# Fitting a minibinder around a tryptophan on an HNH endonuclease

A tryptophan sits in a surface loop of this target, an HNH endonuclease, with a glycine and an arginine just after it. Nearby lie a glutamate, a phenylalanine and a helix bearing small hydrophobic side chains. A 70-residue minibinder was mutated against this site, with each new design built on the running best and compared with it. All the structures and binding effects described here come from computation, not measurement.

Target sequence: MSERECRRLLAVRSEAFCERCTRWGRLTLHHRLKRSQGGLWTPDNCVLLCGHGTAGCHGWIEHHPQRAEAEGWHVRPWQDPAEVPVLYRGNEWSLLTTEGTRERLRENPQRFPPAPEGGPVQ

Starting binder: QKLESIKGMSPSMQIKRIISLYFIEQNGDLDTLYSLYENNPELSAAVNAGDEDAVLAMAAEKLKKHAEEQ

Backbone model:
Amino acid sequence: MSERECRRLLAVRSEAFCERCTRWGRLTLHHRLKRSQGGLWTPDNCVLLCGHGTAGCHGWIEHHPQRAEAEGWHVRPWQDPAEVPVLYRGNEWSLLTTEGTRERLRENPQRFPPAPEGGPVQ
Amino acid sequence: QKLESIKGMSPSMQIKRIISLYFIEQNGDLDTLYSLYENNPELSAAVNAGDEDAVLAMAAEKLKKHAEEQ
């Protein structure tokens, strides 16, 4: 799908609230799997975050790559973004669907990205 | 007061959700909402105060003027 179509679906899903921390206002788009690594303009791969590369939640995920990966905001090239849970709005582990909806997980997810440095993969 | 029916959200948060959905339905994106919110202190004040009637009246008026300028 196009960038414009993706942004429309993200607008509906987010309702202009940051998808990580719930702050309302202007958001910036982040690709969980980078475009340089094959990340697509799709609502499972893209999220809207407050701030930008040096501020807000967007800045936070850039400056804390291991913690951000553990929360699902960064996705590895061998992972499918639609299958990697994200810690949505602080306490709602969720899958982001290719249709632009969110499926909240009720149980402890078992297939998170690898833990930050020093932690075993579980 | 009119926003108390939505559990778990402050009146200000409920209005922010409502105006966001309104602009998504009218424009298909949020850029117009951000621009109008940032450039109209009376609108931003009404949103932050949780004054639903004022927000919806201003949003409708501002969006109409914006469309006429396109």

The starting binder faced the site with its first two helices. Helix 1 lay along the target's A11, V12, E15, F17 and W24, while helix 2 reached across to G25 and R26. Mutations always refer to the binder.

## Design 1: S20M/D29Y

For the S20M/D29Y variant, the interface with the target was predicted to bind far worse. Binder S20, in helix 1, had hydrogen-bonded to target W24 and to the backbone of E15, while D29 sat in a loop without a lasting contact. The variant could not be placed reliably on the target. Methionine is bulkier than serine and lacks its hydroxyl, making S20M the likelier cause, though the mutations were not separated.

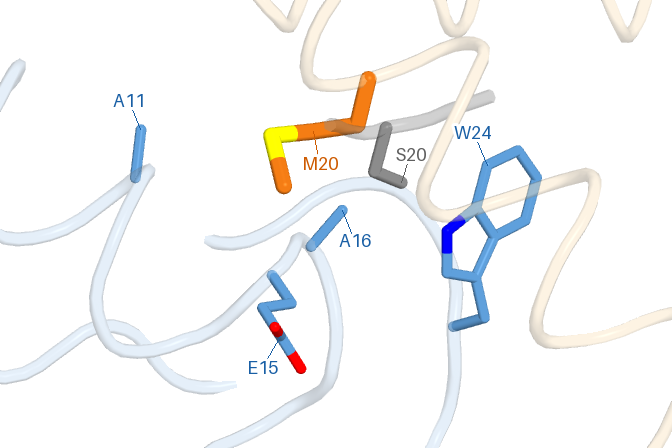
S20M near target A11, E15, A16 and W24, with the old side chain in gray, the new one in orange and target residues in blue. Dashes in these pictures mark polar contacts in a single prediction; the text goes by what most predictions agree on, which may be fewer bonds.

## Design 2: R17N/N27Y

Looking at R17N/N27Y, the computed binding verdict was strongly unfavorable. Binder R17, in helix 1, had formed a salt bridge with target E15 and rested against F17, whereas N27 only grazed target R4. No dependable binding mode emerged. Asparagine has neither the charge nor the reach of arginine, which could explain the loss, but N27Y may have contributed.

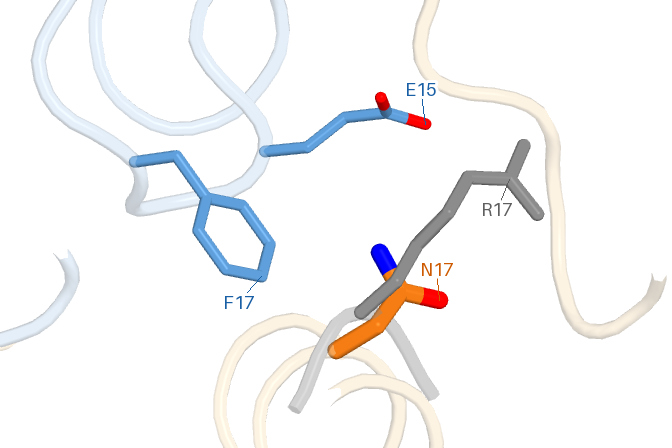
R17N beside target E15 and F17.

## Design 3: R17L/L30K

Versus the running best, R17L/L30K was predicted to be much the weaker binder, and its position on the target was uncertain. Leucine at 17 could not keep the salt bridge to target E15. Binder L30, in helix 2, had covered target A11 and A16, and lysine brought a charge to those methyl groups. Either mismatch might have been enough.

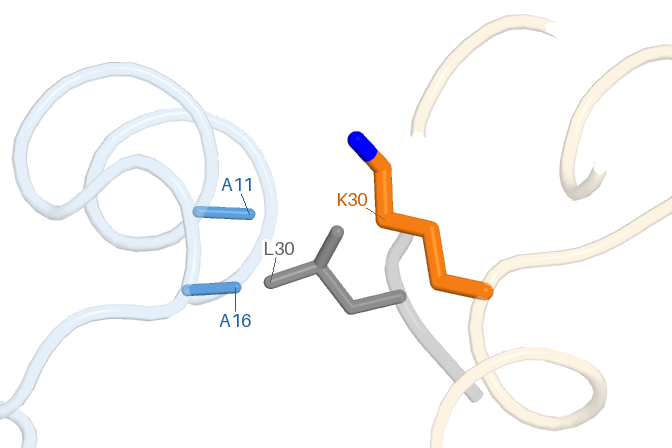
L30K beside target A11 and A16.

## Design 4: Y34E

Y34E appeared to impair predicted binding severely. Binder Y34, in helix 2, had lain against target G25 and R26 and hydrogen-bonded to the G25 backbone. Glutamate might look like a natural partner for R26, yet the variant found no clear placement. The position probably needs nonpolar surface more than it needs a complementary charge.

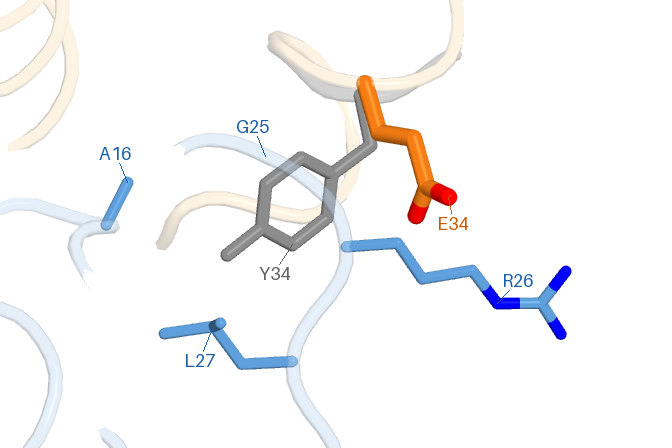
Y34E among target A16, G25, R26 and L27.

## Design 5: L30I/L33V

Scoring of L30I/L33V against the target placed its predicted binding about level with the running best. In helix 2, I30 kept the contacts with target A11 and A16, and V33 settled against target W24, which L33 had only brushed.

Binder Y34 gained contacts with target W24 and A16, including a hydrogen bond to the A16 backbone. Meanwhile, binder S20 lost its hold on target E15, and binder I24 left target V12. These gains and losses may have cancelled, and the starting design stayed in place.

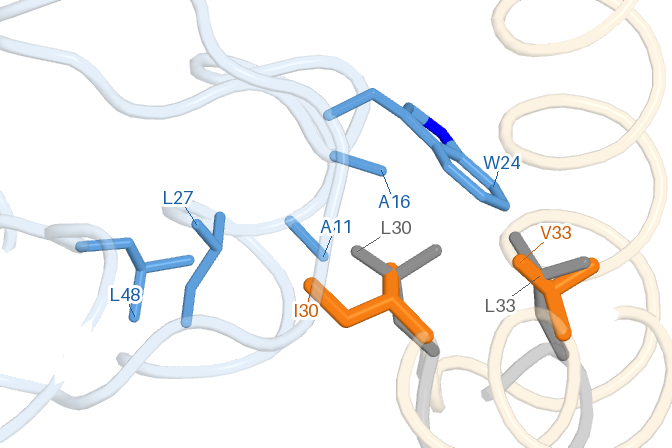
L30I/L33V with target A11, A16, W24, L27 and L48.

## Design 6: K16S

For the K16S variant, the modelled interface bound far worse. Binder K16, in helix 1, had leaned on target W24, and with serine there the complex was no longer well defined. Lysine carries its charge on a long hydrocarbon stalk that can lie along an aromatic ring. Serine was probably too short to replace it.

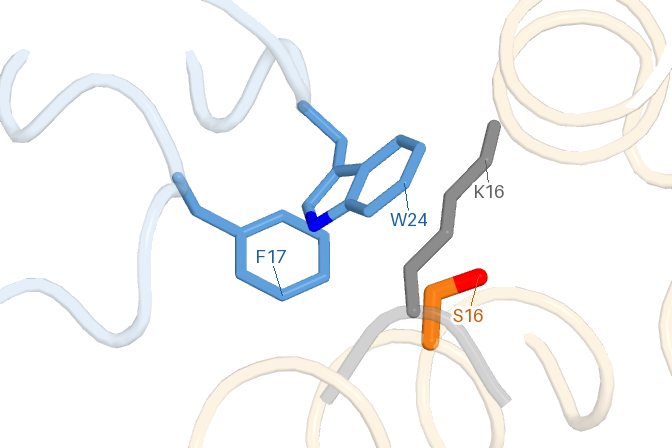
K16S beside target F17 and W24.

## Design 7: M13L

Looking at M13L, the predicted binding verdict was unfavorable. Both methionine and leucine at this helix 1 position made only glancing contact with target F17. The difference showed up further along the helix, where binder S20 lost its contact with target E15 and its hydrogen bond to that backbone. Branched leucine may have nudged the helix, but the local contacts do not explain the result.

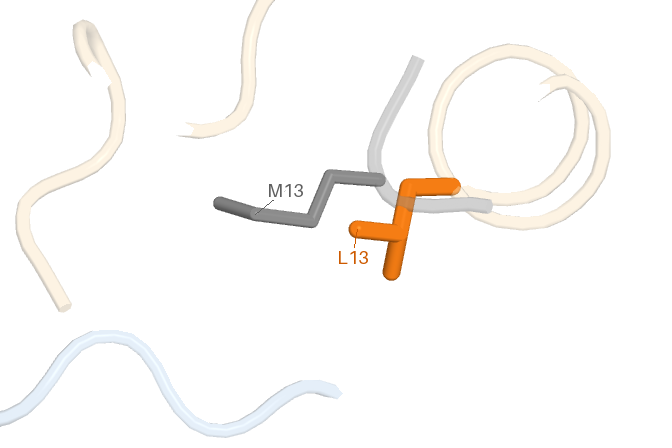
M13L, with no target residue close enough to be drawn.

## Design 8: D29N

Versus the running best, D29N was predicted to be about an equally good binder. Neither aspartate nor asparagine at this loop position held a persistent contact with the target, so the negative charge seemed to matter little. The mutation was not kept.

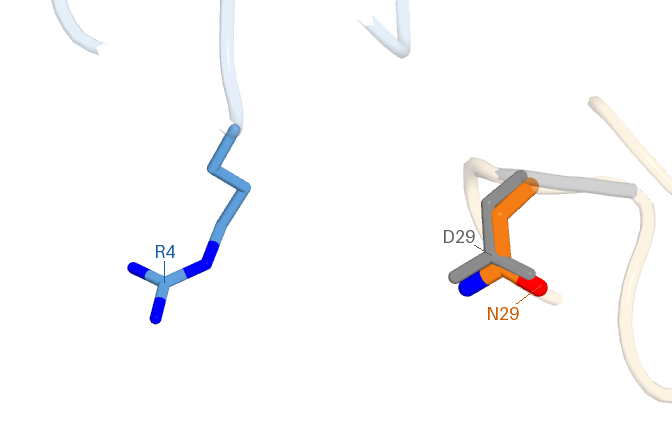
D29N near target R4.

## Design 9: K16N

K16N appeared to weaken computed binding sharply. Asparagine replaced the binder lysine that had rested on target W24, and the prediction failed to settle on an arrangement. Like serine, asparagine is short and polar, so it may have lacked the reach to cover the ring. Both mutations also removed a positive charge, and these designs could not distinguish the two effects.

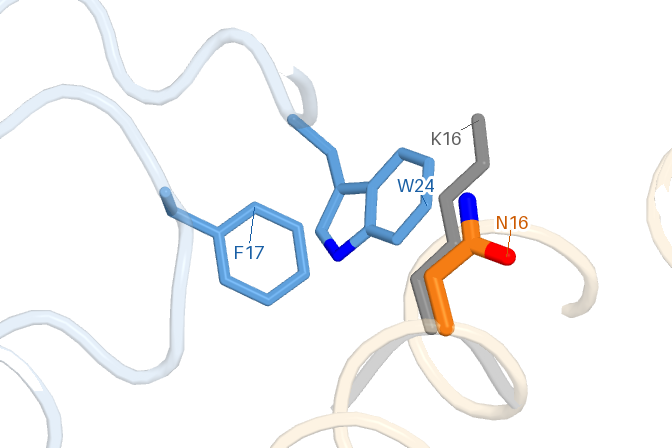
K16N beside target F17 and W24.

## Design 10: I19R/L33M

Scoring of I19R/L33M placed its expected binding far below the running best. Binder I19 in helix 1 and L33 in helix 2 had both been at the fringe of target W24. The variant had no trustworthy fit to the target, which such light contacts do not readily explain. A charged arginine at 19 may have disturbed the hydrophobic surroundings of the ring or the binder's own fold, though L33M cannot be excluded.

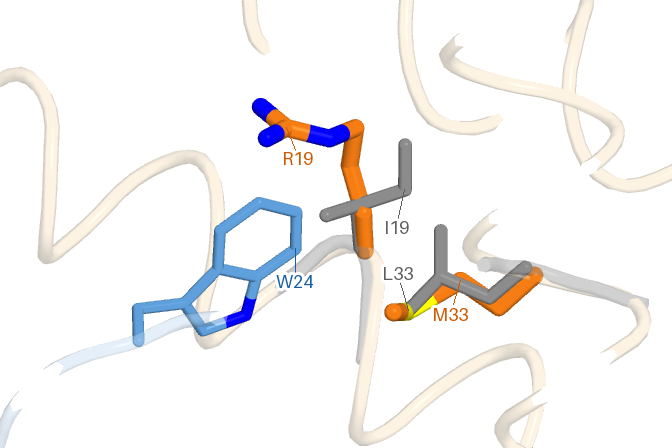
I19R/L33M around target W24.

## Design 11: S20R/Y34S

For the S20R/Y34S variant, the interface was predicted to bind far worse, with no reliable geometry. A long arginine replaced the small serine that had linked target E15 and W24. At the same time, a small serine replaced the tyrosine covering target G25 and R26. Crowding at one position and a gap at the other are both plausible causes.

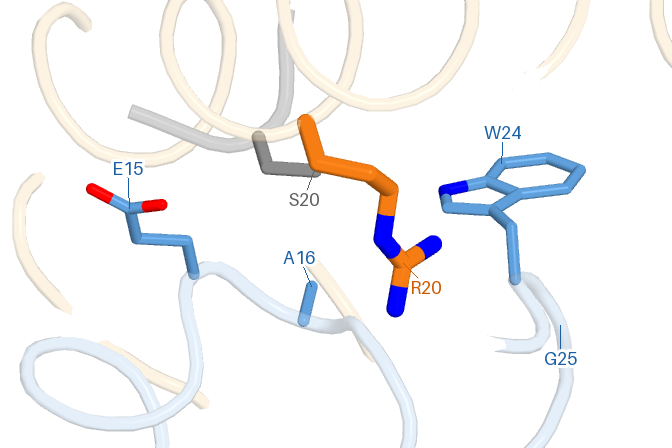
S20R among target E15, A16, W24 and G25.

## Design 12: I24M

Looking at I24M, the computed binding verdict was roughly neutral. Binder I24, in helix 1, had touched target A11 and V12, and methionine kept only A11. Binder S20 also lost its contacts with target E15, and binder L30 came away from A11. The contacts do not show why those losses cost so little. The starting design remained the running best.

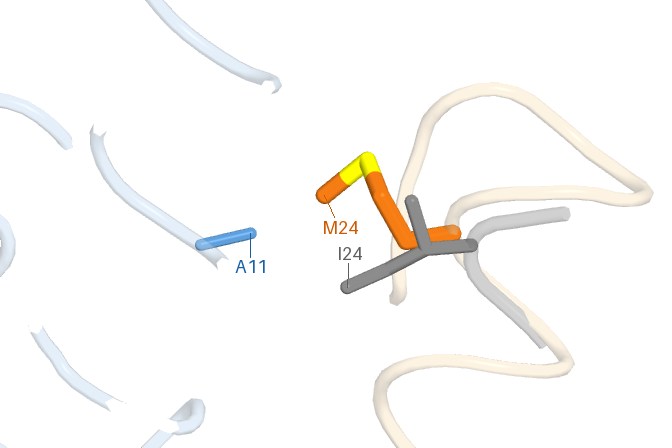
I24M beside target A11, with the old binder laid onto the new pose.

## Design 13: K16L/S20K

Versus the running best, K16L/S20K was predicted to be a far weaker binder. Both helix 1 residues had contacted target W24, and without them the binder's placement became uncertain. Lysine at 20 might have been expected to pair with target E15, but the serine had bonded to that residue's backbone, probably in a space too tight for lysine. This pairing left the effect of leucine at 16 unknown.

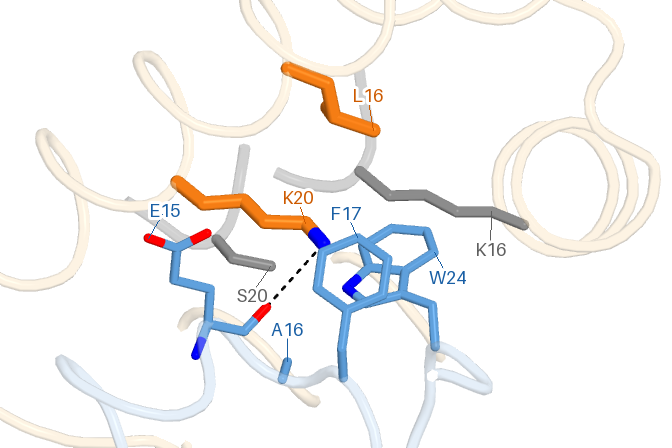
K16L/S20K with target E15, A16, F17 and W24.

## Design 14: L21P/L30T

L21P/L30T appeared to damage predicted binding badly, leaving no convincing complex. Binder L21 had rested against target E15 from within helix 1, where proline would remove a backbone hydrogen bond and could cause a kink. Threonine at 30 offered target A11 and A16 a smaller, more polar surface than leucine had. The proline is the more obvious suspect, but neither mutation was tested alone.

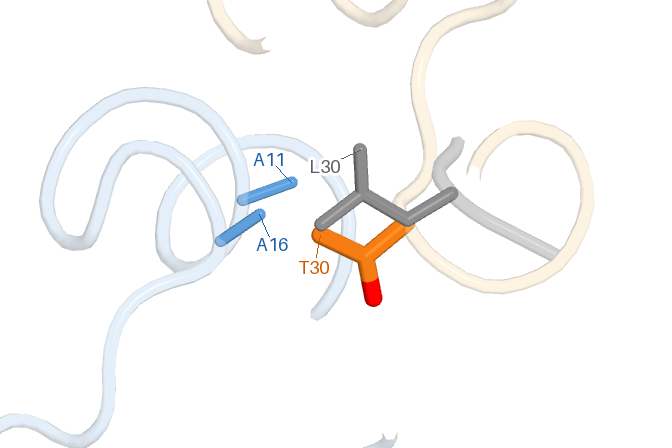
L30T beside target A11 and A16.

## Design 15: Y34M

Scoring of Y34M placed its predicted binding above the running best. Methionine gave up the tyrosine's hydrogen bond to the backbone of target G25, but it stayed against G25 and R26 and also reached target W24. Binder I19 and L33 closed in on W24 as well.

A flexible, nonpolar side chain probably let the two helices fit more snugly around the tryptophan. That reading agrees with the poor results for glutamate and serine here, and suggests the tyrosine's hydrogen bond was dispensable. Y34M became the running best.

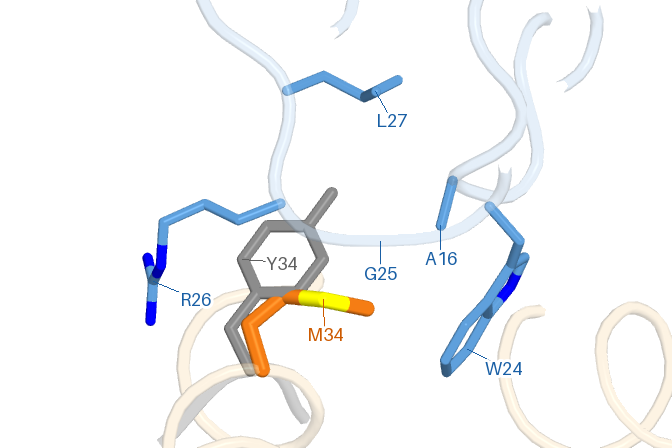
Y34M among target A16, W24, G25, R26 and L27.

## Design 16: K2R/K16Q

For the K2R/K16Q variant, the interface with the target was predicted to bind better. Binder K2, in the N-terminal loop, had lacked a stable partner, whereas R2 formed a salt bridge with target E15. In the Y34M background, binder K16 lay against both target F17 and W24. Q16 kept those contacts and added a hydrogen bond with W24 involving the backbone.

Glutamine is longer than serine or asparagine, so reach may matter more than charge at 16. Both mutations made new contacts, however, and the credit cannot be divided. They were carried forward together with Y34M.

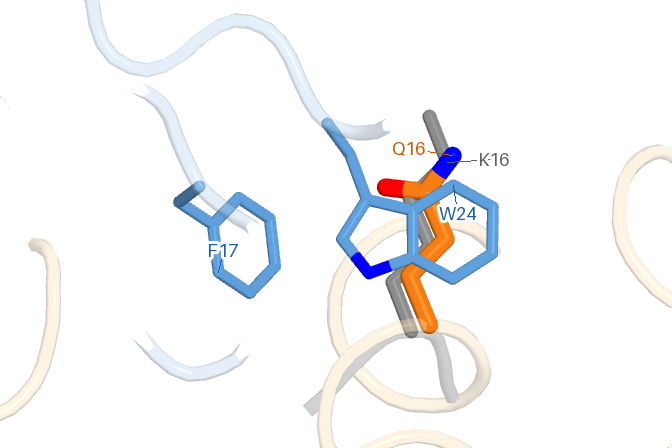
K16Q beside target F17 and W24.

## Design 17: L3F/E4S

Looking at L3F/E4S, the modelled binding verdict was about neutral. Binder L3 and E4, in the N-terminal loop, had only skimmed target R102. F3 made a backbone hydrogen bond with R102, while S4 lightly touched target E15 and R89. A bond from a potentially mobile tail may be worth little, since ordering the tail has a cost of its own. Neither mutation was kept.

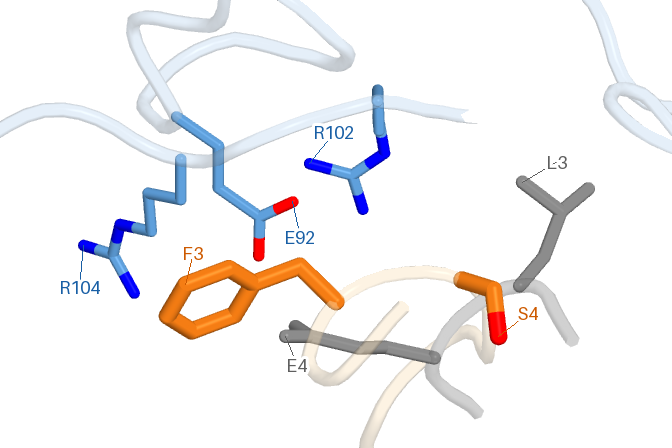
L3F/E4S near target E92, R102 and R104, with the old binder laid onto the new pose.

## Design 18: E4K/I24M

Versus the running best, E4K/I24M was predicted to bind far more weakly and could not be positioned with any certainty. Binder E4 had been at the edge of target R102, and binder I24 had covered target A11 and V12. I24M alone had been tolerated in the starting design, which casts suspicion on a lysine repelled by nearby target arginines. But the background had changed, so methionine may also have fitted less well.

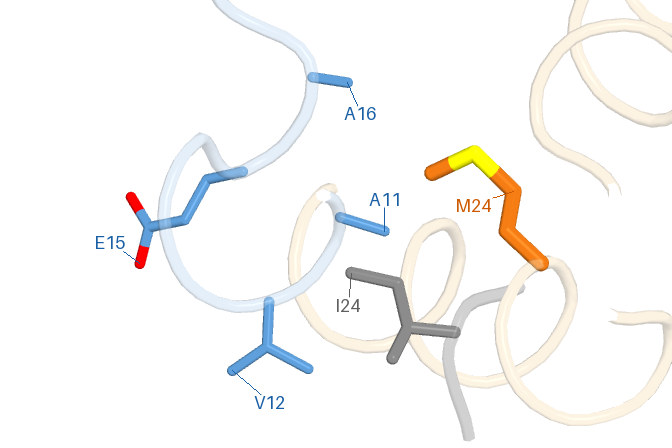
I24M with target A11, V12, E15 and A16.

## Design 19: S20R/D31K

S20R/D31K appeared to impair computed binding heavily, and no well-defined complex resulted. Arginine again displaced the serine that bonded to target W24 and the E15 backbone. Binder D31, in helix 2, had formed a salt bridge with target R26 in the running best, and lysine put a like charge in its place. Crowding and repulsion could each account for the outcome.

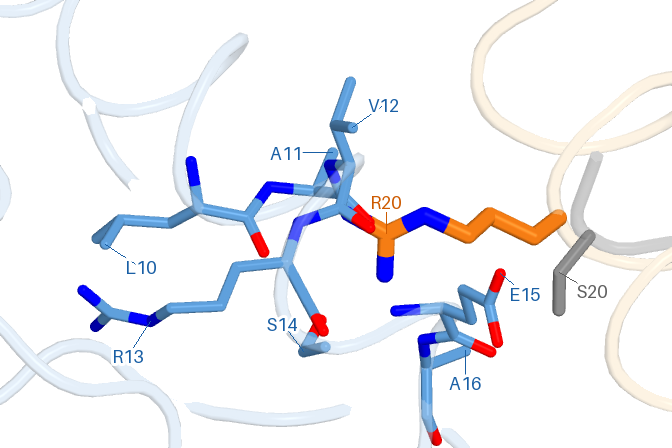
S20R near target residues L10 through A16, with the variant laid onto the earlier design's pose.

## What the target wants from a binder

The best design overall was design 16, carrying K2R/K16Q/Y34M. It was predicted to bind far better than the start, with a confidently modelled interface.

Final binder: QRLESIKGMSPSMQIQRIISLYFIEQNGDLDTLMSLYENNPELSAAVNAGDEDAVLAMAAEKLKKHAEEQ

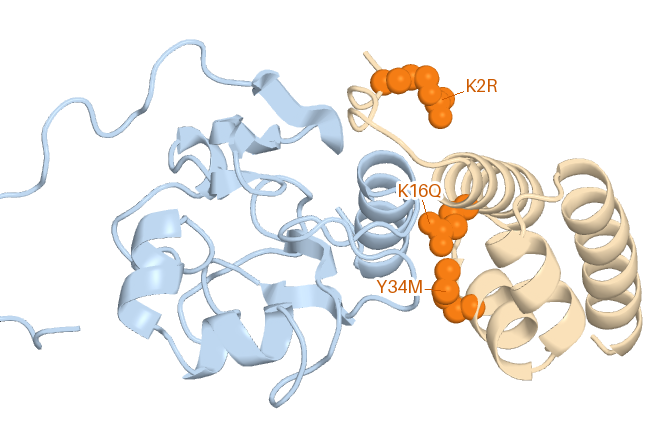
The final complex, with the target in pale blue, the binder in pale orange and the side chains that differ from the start as orange spheres.

The predictions favored enclosing target W24, here with binder Q16, I19, S20, L33, M34 and Y37. A flexible hydrophobic residue suited position 34, and Y34M was the only improvement traceable to a single mutation. Position 16 seemed to need the length of lysine or glutamine. Position 20 looked best left as a small hydrogen-bonding serine, although its larger replacements always came with a second mutation.

The favored design also matched the target's charges. Binder R2 and R17 paired with target E15, while binder D31 and E38 paired with target R26, helped by a hydrogen bond from binder S35. Hydrophobic residues supplied much of the rest: binder I24 and L30 covered target A11, V12 and A16, binder L21 lay against target E15, and binder I6 and M13 met target F17. Conservative swaps at 24, 30 and 33 were tolerated in the starting background without a predicted gain.

The clearest things to avoid, by these predictions, were short polar residues at 16, glutamate at 34 and, less severely, leucine at 13. Paired mutations argued more tentatively against bulk at 20, losing the arginine at 17, proline in helix 1, charges at 19 or 30, and lysines facing the target's arginines.